# Side-chain changes in a minibinder against a *Cohaesibacter* protein

The target was a Tat pathway signal sequence domain protein from *Cohaesibacter*.

Target sequence: MRTLIFSTVVSCLTLIQPALAQQGGSLDLELNNSVQHDGVCRLSFMVRNGLTVPVKDVGLEVVLLNKDGLAQDFMMLRTGELIKGKRRVRQFDLPDVSCGDIGEILINDVADCQGEGLSPANCLAVLSASSRTSIKLGL

Starting binder: NERRAEIRAEVEERAKEVLLENGYLPEGRSYQKIISAVMDKIDNASDEEVEAFLERFRAPGGDPSAELASLLRFLQ

Predicted starting complex, target first:
């Protein structure tokens, strides 16, 4: 009888990590706007913390692909601190780029994900990407 | 001259710091284009213009996005 009690306790502890992924919620990245100003394309990204825990910082490597699918530009989008439900806009100006020449924007990596119980792997698992523009934002 | 070369190196170092603080990665086309444009503008500017530009960038900035905006405005 004493050995059975210890086995059941250990098994319960190993399931905690899947419970975070099962609670729902997401980290949301949206390509919110693309605006052409002369020779500069301005991209605006909206980030939202839809998780149940605060985010201290998330670092997302974002890659711009041209219409031939070739990588042209590399940026690190950092969210900064986001309490539950907080949104923030991040902008990048792309010199000598027409917005219409961007083929796709790829979230290439979760380079960093800081917060209680957060890691690059579990943040990637709950990352949601969308676009309000004609430019696709993909995973 | 030696003074102009020192200023050029300081401006280049600071501009790279500002870009990195704002998430432009060195492998990206935008980072490389902005650095090239800054260096080209410095190389074609008068001594007075170069000194004025450097004075803007010698003090540590507060807000990273404001520093980037100032840098990009210099190029326009």
């Amino acid at each position: 009888m004493r050995t059975l009690i210890f086995s059941t306790v250990v098994s319960c502890l190993t399931l905690i990590q899947p419970a975070l992924a099962q609670q729902g919620g997401s980290l949301d990245l949206e390509l919110n706007n693309s605006v052409q100003h002369d020779g500069v394309c301005r991209l605006s990204f909206m980030v939202r913390n839809g998780l149940t825990v605060p985010v201290k910082d998330v670092g997302l490597e974002v890659v711009l692909l041209n219409k031939d699918g070739l990588a042209q530009d590399f940026m690190m989008l950092r969210t900064g601190e986001l309490i539950k439900g907080k949104r923030r806009v991040r902008q990048f100006d792309l010199p000598d780029v027409s917005c219409g020449d961007i083929g796709e924007i790829l979230i290439n990596d979760v380079a960093d994900c800081q917060g209680e119980g957060l890691s690059p792997a579990n943040c990637l698992a709950v990352l949601s990407a969308s676009s309000r523009t004609s430019i696709k934002l993909g995973l | 001259n030696e003074r102009r070369a020192e200023i050029r190196a300081e401006v280049e170092e600071r501009a790279k710091e500002v870009l990195l603080e704002n998430g432009y990665l060195p492998e990206g086309r935008s980072y490389q284009k902005i650095i090239s444009a800054v260096m080209d503008k410095i190389d074609n500017a008068s001594d007075e213009e170069v000194e004025a530009f450097l004075e803007r960038f010698r003090a540590p900035g507060g807000d990273p996005s404001a520093e980037l905006a100032s840098l990009l405005r210099f190029l326009q």

All structures and binding outcomes here were predicted by computer rather than measured.

## Candidate 1

Changing the binder's proline 60 to alanine and leucine 72 to isoleucine gave a predicted loss. Position 60, in helix 3, made no stable target contact either way. In helix 4, Leu72 had grazed the target's Asp93, whereas Ile72 made no lasting contact, a small difference that hardly explained the result. The starting design remained the incumbent.

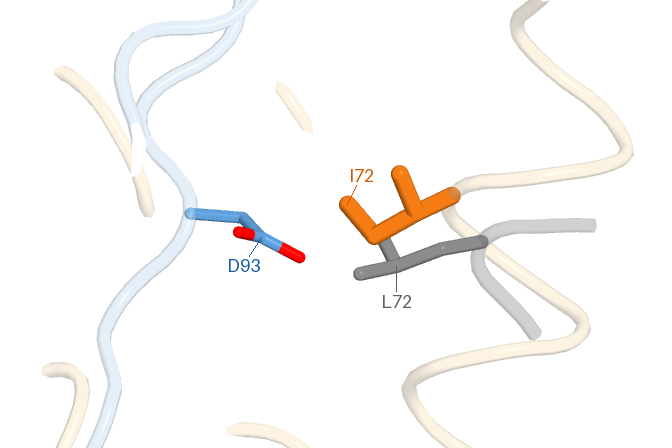
Leucine 72 to isoleucine near Asp93, with old side chains gray, new ones orange and target residues blue. These views use one predicted model apiece and draw its polar contacts as dashes; the description keeps to bonds found in a majority of the models.

## Candidate 2

Glycine 23 to phenylalanine and lysine 33 to asparagine made binding far less likely, by the model. No reliable pose emerged. Gly23, in the loop after helix 1, had made a backbone hydrogen bond with the target's Met76, which a bulky ring might disturb. Lys33, in helix 2, had formed a salt bridge with the target's Asp96, which neutral asparagine could not supply.

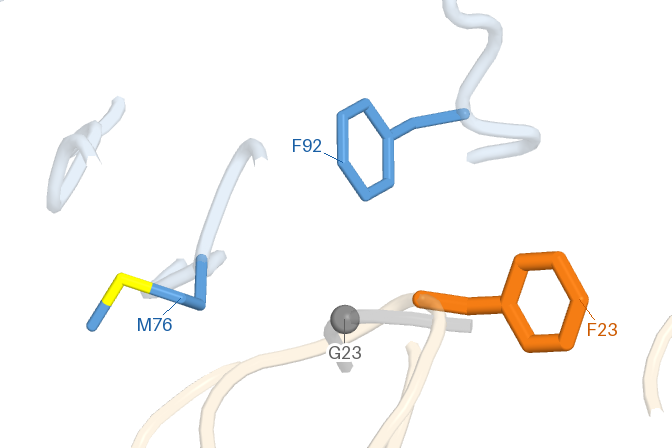
Glycine 23 to phenylalanine, overlaid on the earlier pose near the target's Met76 and Phe92.

## Candidate 3

Glutamate 27 to glutamine and serine 70 to isoleucine were predicted to strengthen binding, and this candidate became the incumbent. Gln27 lay against the target's Phe74, as glutamate had, while position 70 in helix 4 stayed off the interface. Removing a negative charge may have suited this acidic target surface, but neither change was tested alone.

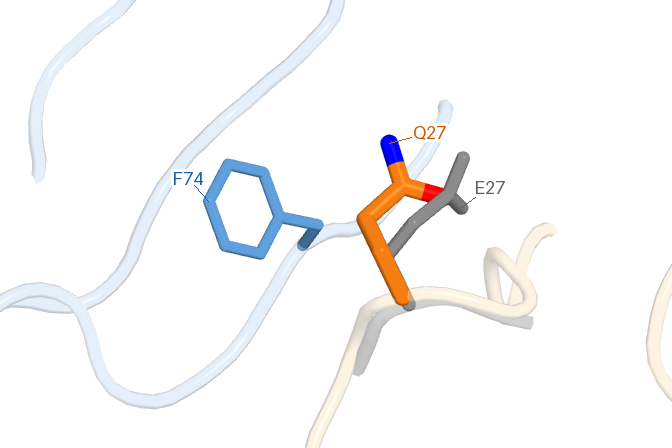
Glutamate 27 to glutamine beside the target's Phe74.

## Candidate 4

A large predicted loss followed tyrosine 24 to valine, leucine 25 to isoleucine and arginine 29 to tyrosine. The model could not place this binder with confidence. Tyr24 had rested on the target's Phe92 and hydrogen-bonded to the Asp93 backbone. Leu25 had covered the target's Phe74, Met75 and Met76, pairing backbones with Phe74. Arg29, in helix 2, had hydrogen-bonded to the target's Gln72, Asp73, Pro95 and Asp96. Any of these could have been disrupted.

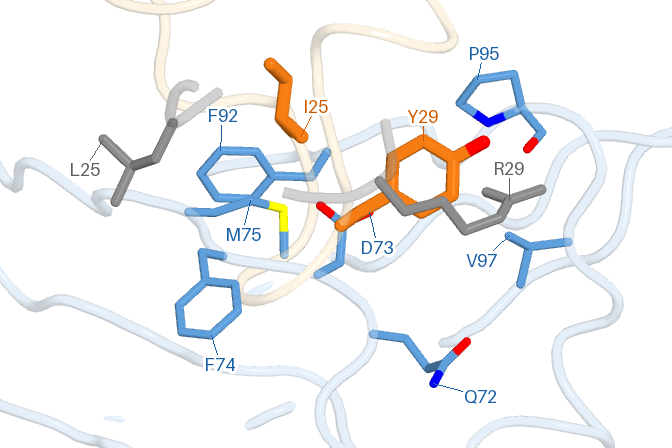
Arginine 29 to tyrosine and leucine 25 to isoleucine, overlaid on the earlier pose near the target's Asp73, Phe74 and Pro95.

## Candidate 5

Glycine 23 to isoleucine with arginine 29 to lysine was predicted to weaken binding greatly. The pose was uncertain. Lysine kept the charge but lacked arginine's broad hydrogen-bonding group, and branched isoleucine may have strained the loop where glycine met the target's Met76.

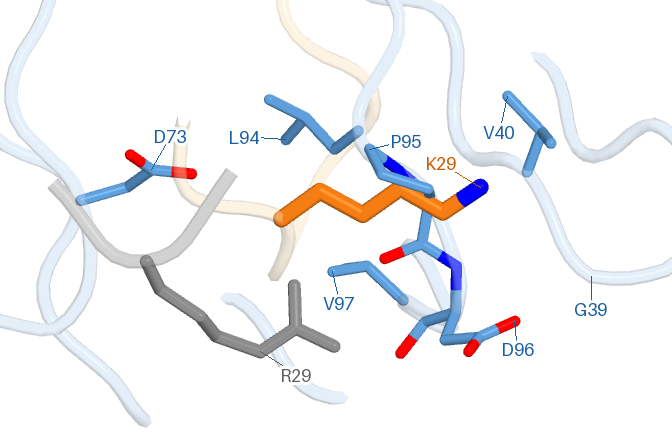
Arginine 29 to lysine, overlaid on the earlier pose near the target's Asp73, Pro95 and Asp96.

## Candidate 6

With asparagine 22 to serine, leucine 25 to phenylalanine and serine 30 to lysine, the binder was much less likely to bind, by the model. It found no dependable pose. Asn22 had only brushed the target's Phe92, but Ser30 had hydrogen-bonded to its Asp73 through both backbone and side chain. Larger residues at 25 and 30 may have crowded the interface.

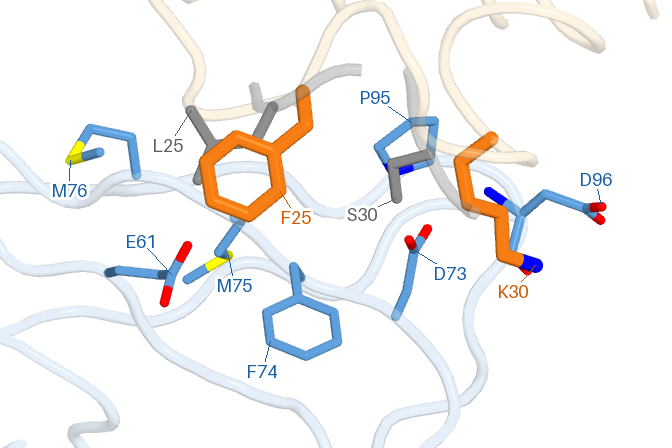
Leucine 25 to phenylalanine and serine 30 to lysine near the target's Asp73, Phe74 and Met76.

## Candidate 7

Leucine 25 to aspartate and arginine 29 to lysine produced a large predicted loss. No trustworthy pose remained. Aspartate would put a charge against the target's nonpolar Phe74 to Met76 stretch, a plausible penalty, although the lysine could also have contributed.

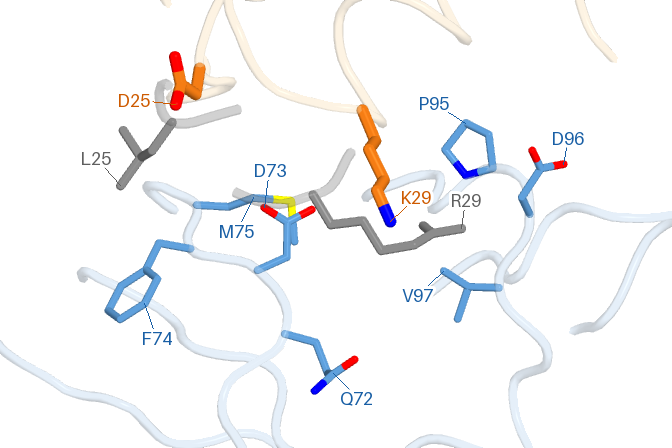
Leucine 25 to aspartate and arginine 29 to lysine near the target's Phe74, Met75 and Asp96.

## Candidate 8

Predicted binding weakened sharply with leucine 25 to phenylalanine and lysine 33 to arginine. Arg33 kept the salt bridge to the target's Asp96. Phe25 reached the target's Glu61 but lost the backbone bond with Phe74. The binder's Gln27 also left Phe74, and its Arg29 lost bonds to Gln72 and Pro95. The ring may have displaced the loop, outweighing new packing on the target's Asp93, Leu94 and Pro95.

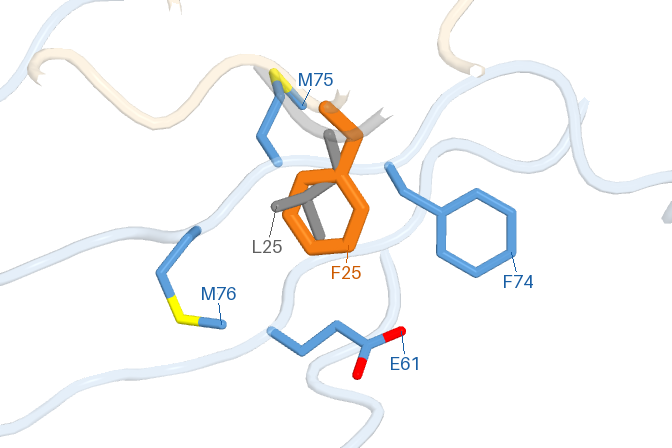
Leucine 25 to phenylalanine among the target's Glu61, Phe74, Met75 and Met76.

## Candidate 9

Glutamine 27 to methionine and arginine 29 to lysine left the binder far less likely to bind, by the model. Met27 still lay on the target's Phe74. Lys29 contacted the target's Gln72 and Asp73, but lost the backbone pairing with Gln72 and the bonds to Pro95 and Asp96. The binder's Lys33 shifted toward Pro95 and gave up its salt bridge, suggesting that arginine had helped organize this region.

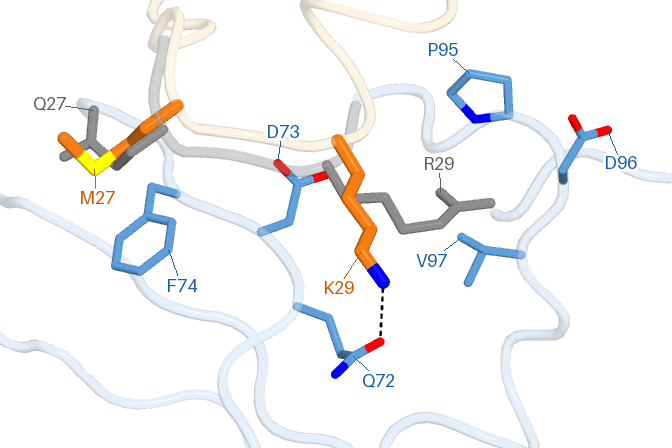
Arginine 29 to lysine and glutamine 27 to methionine near the target's Gln72, Phe74 and Asp96.

## Candidate 10

Glutamine 27 to alanine, glycine 28 to alanine and leucine 72 to lysine were predicted to weaken binding severely. The binder's placement became unreliable. Ala27 offered less surface to the target's Phe74, and Gly28, which had skimmed Gln72 to Phe74, may have allowed a turn that alanine resisted. The role of the binder's Lys72 was unclear.

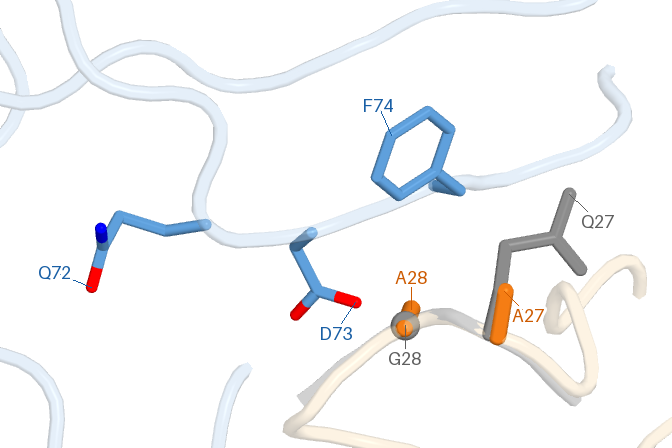
Glycine 28 and glutamine 27 to alanine, overlaid on the earlier pose near the target's Gln72, Asp73 and Phe74.

## Candidate 11

Glycine 23 to asparagine and arginine 29 to alanine brought a steep predicted loss. No pose was convincing. Alanine could not reach the target's Pro95 and Asp96 backbone as arginine had, and asparagine may have altered the loop beside Met76.

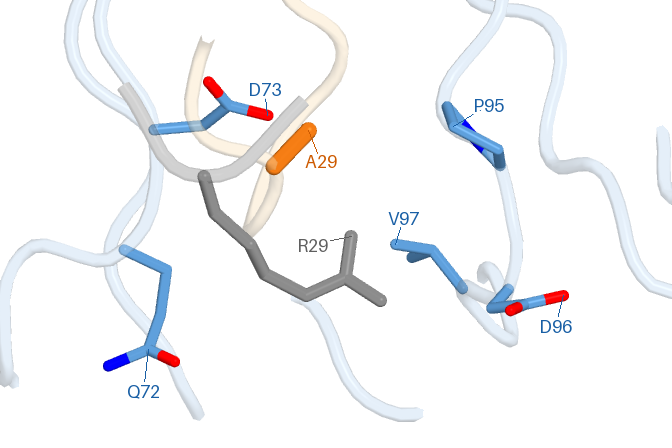
Arginine 29 to alanine, overlaid on the earlier pose near the target's Asp73, Pro95 and Asp96.

## Candidate 12

After leucine 25 to asparagine, glutamine 27 to valine and arginine 29 to tyrosine, binding was much less likely, by the model. The complex was poorly defined. Polar Asn25 and short Val27 probably covered the target's Phe74 less well, while Tyr29 lacked arginine's charge and flexibility.

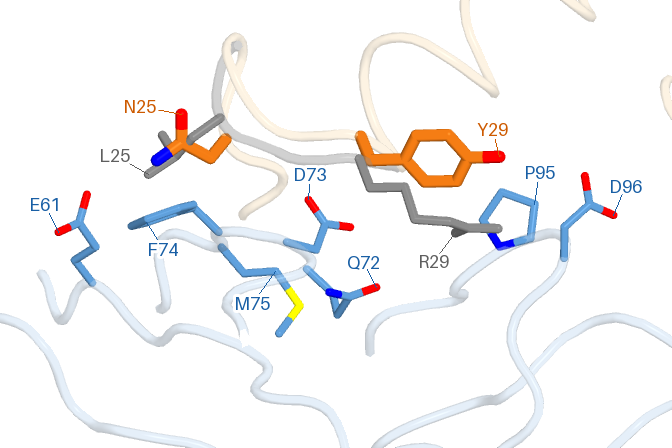
Arginine 29 to tyrosine and leucine 25 to asparagine near the target's Phe74, Met75 and Asp96.

## Candidate 13

Alanine 37 to serine and proline 60 to glutamate yielded a predicted gain, and both were carried forward. Neither position, in helices 2 and 3 respectively, touched the target consistently. The binder's Leu72 now packed against the target's Asp93, so the effect may have been indirect.

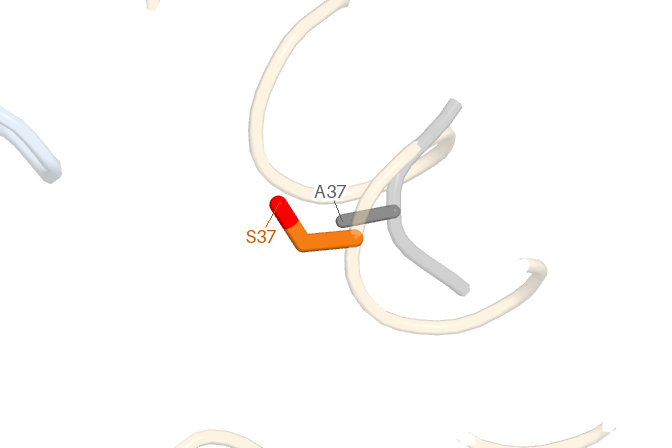
Alanine 37 to serine, with no target residue close enough to draw.

## Candidate 14

Glutamate 67 to glutamine, leucine 72 to isoleucine and arginine 73 to glutamate left predicted binding about the same. Within helix 4, positions 67 and 73 stayed clear of the target, and Ile72 only grazed its Asp93. The incumbent was retained.

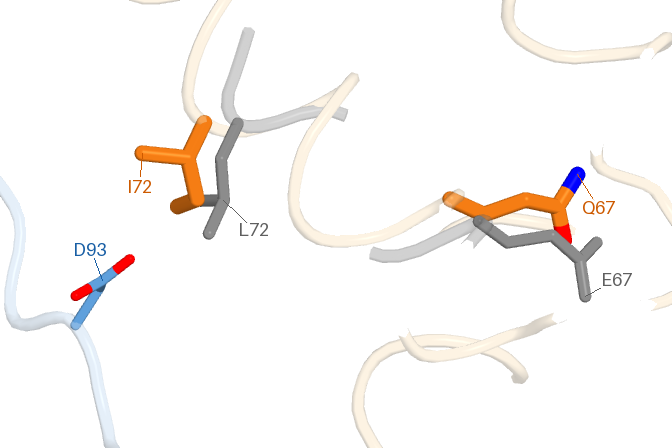
Leucine 72 to isoleucine and glutamate 67 to glutamine, with the target's Asp93.

## Candidate 15

Leucine 25 to methionine and leucine 72 to isoleucine made little predicted difference, and the incumbent stood. Met25 preserved leucine's packing and its backbone bond with the target's Phe74, and extended to Glu61. Its flexibility probably let it fit where phenylalanine had not. Ile72 again touched the target's Asp93 only lightly.

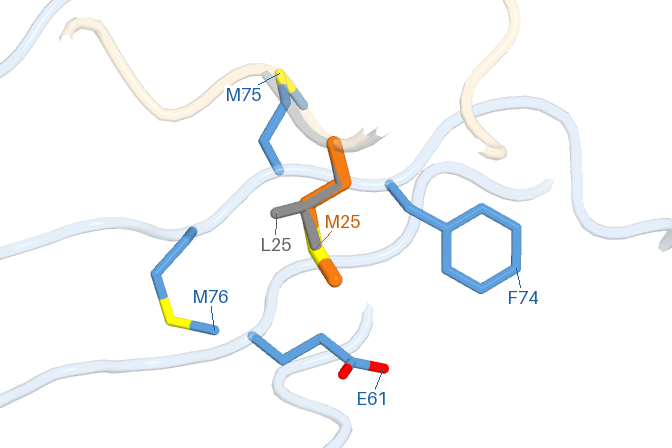
Leucine 25 to methionine among the target's Glu61, Phe74, Met75 and Met76.

## Candidate 16

Leucine 25 to methionine, leucine 72 to isoleucine and leucine 75 to glycine were predicted to strengthen binding, giving a new incumbent. Met25 made the same contacts as in candidate 15, but Ile72 now packed against the target's Asp93. Only Gly75 distinguished the two candidates. It made no stable target contact, but may have let the end of helix 4 settle differently.

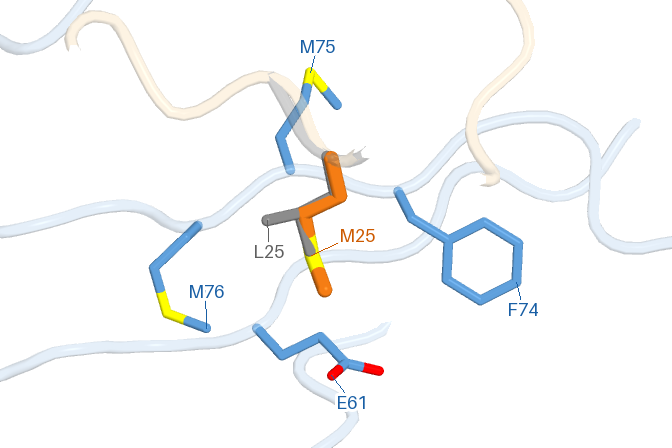
Leucine 25 to methionine beside the target's Glu61 and Phe74 to Met76.

## Candidate 17

Glutamine 27 to tyrosine and serine 30 to asparagine caused a large predicted loss. The model gave no secure pose. Tyrosine may have been too bulky beside the target's Phe74, or asparagine too long to reproduce serine's bonding to Asp73.

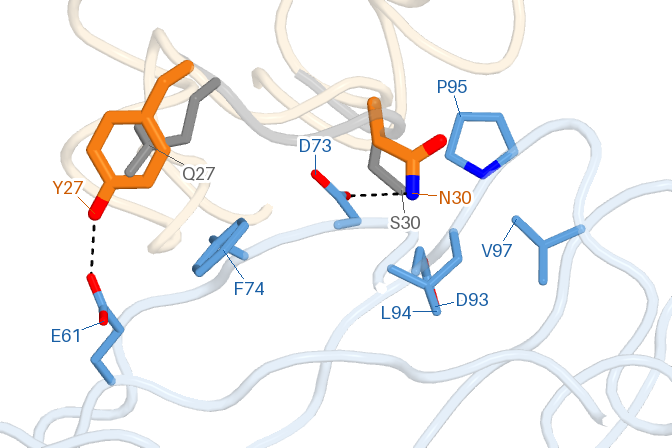
Serine 30 to asparagine and glutamine 27 to tyrosine near the target's Asp73 and Phe74.

## The final design and the target's preferences

Candidate 16 was the best design, with a confidently modelled interface, and was predicted to be far more likely to bind than the start. It carried Met25, Gln27, Ser37, Glu60, Ile70, Ile72 and Gly75.

Final binder: NERRAEIRAEVEERAKEVLLENGYMPQGRSYQKIISSVMDKIDNASDEEVEAFLERFRAEGGDPSAELAILIRFGQ

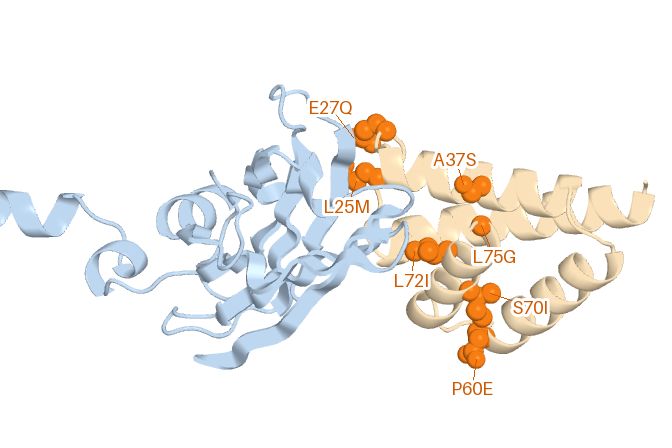
The final complex, with the target pale blue, the binder pale orange and side chains differing from the start as orange spheres.

The predictions favored a binder loop that paired backbones with the target's Gln72 to Met76 strand. This meant glycine at 23 and 28, tyrosine at 24 against Phe92, leucine or methionine at 25, and glutamine at 27 on Phe74. In helix 2, they favored Arg29 reaching across to the target's Pro95 and Asp96, small Ser30 bonding to Asp73, positive Lys33 pairing with Asp96, and nonpolar Ile34 on Pro95. Packing from binder position 72 onto Asp93 accompanied the later gains.

The predictions argued against replacing the loop glycines or Arg29, even with lysine, against aromatic, polar or beta-branched residues at 25, and against enlarging Ser30. These changes always came in combination, so individual blame remained an inference. Every predicted gain preserved the core contacts and included a change away from the interface.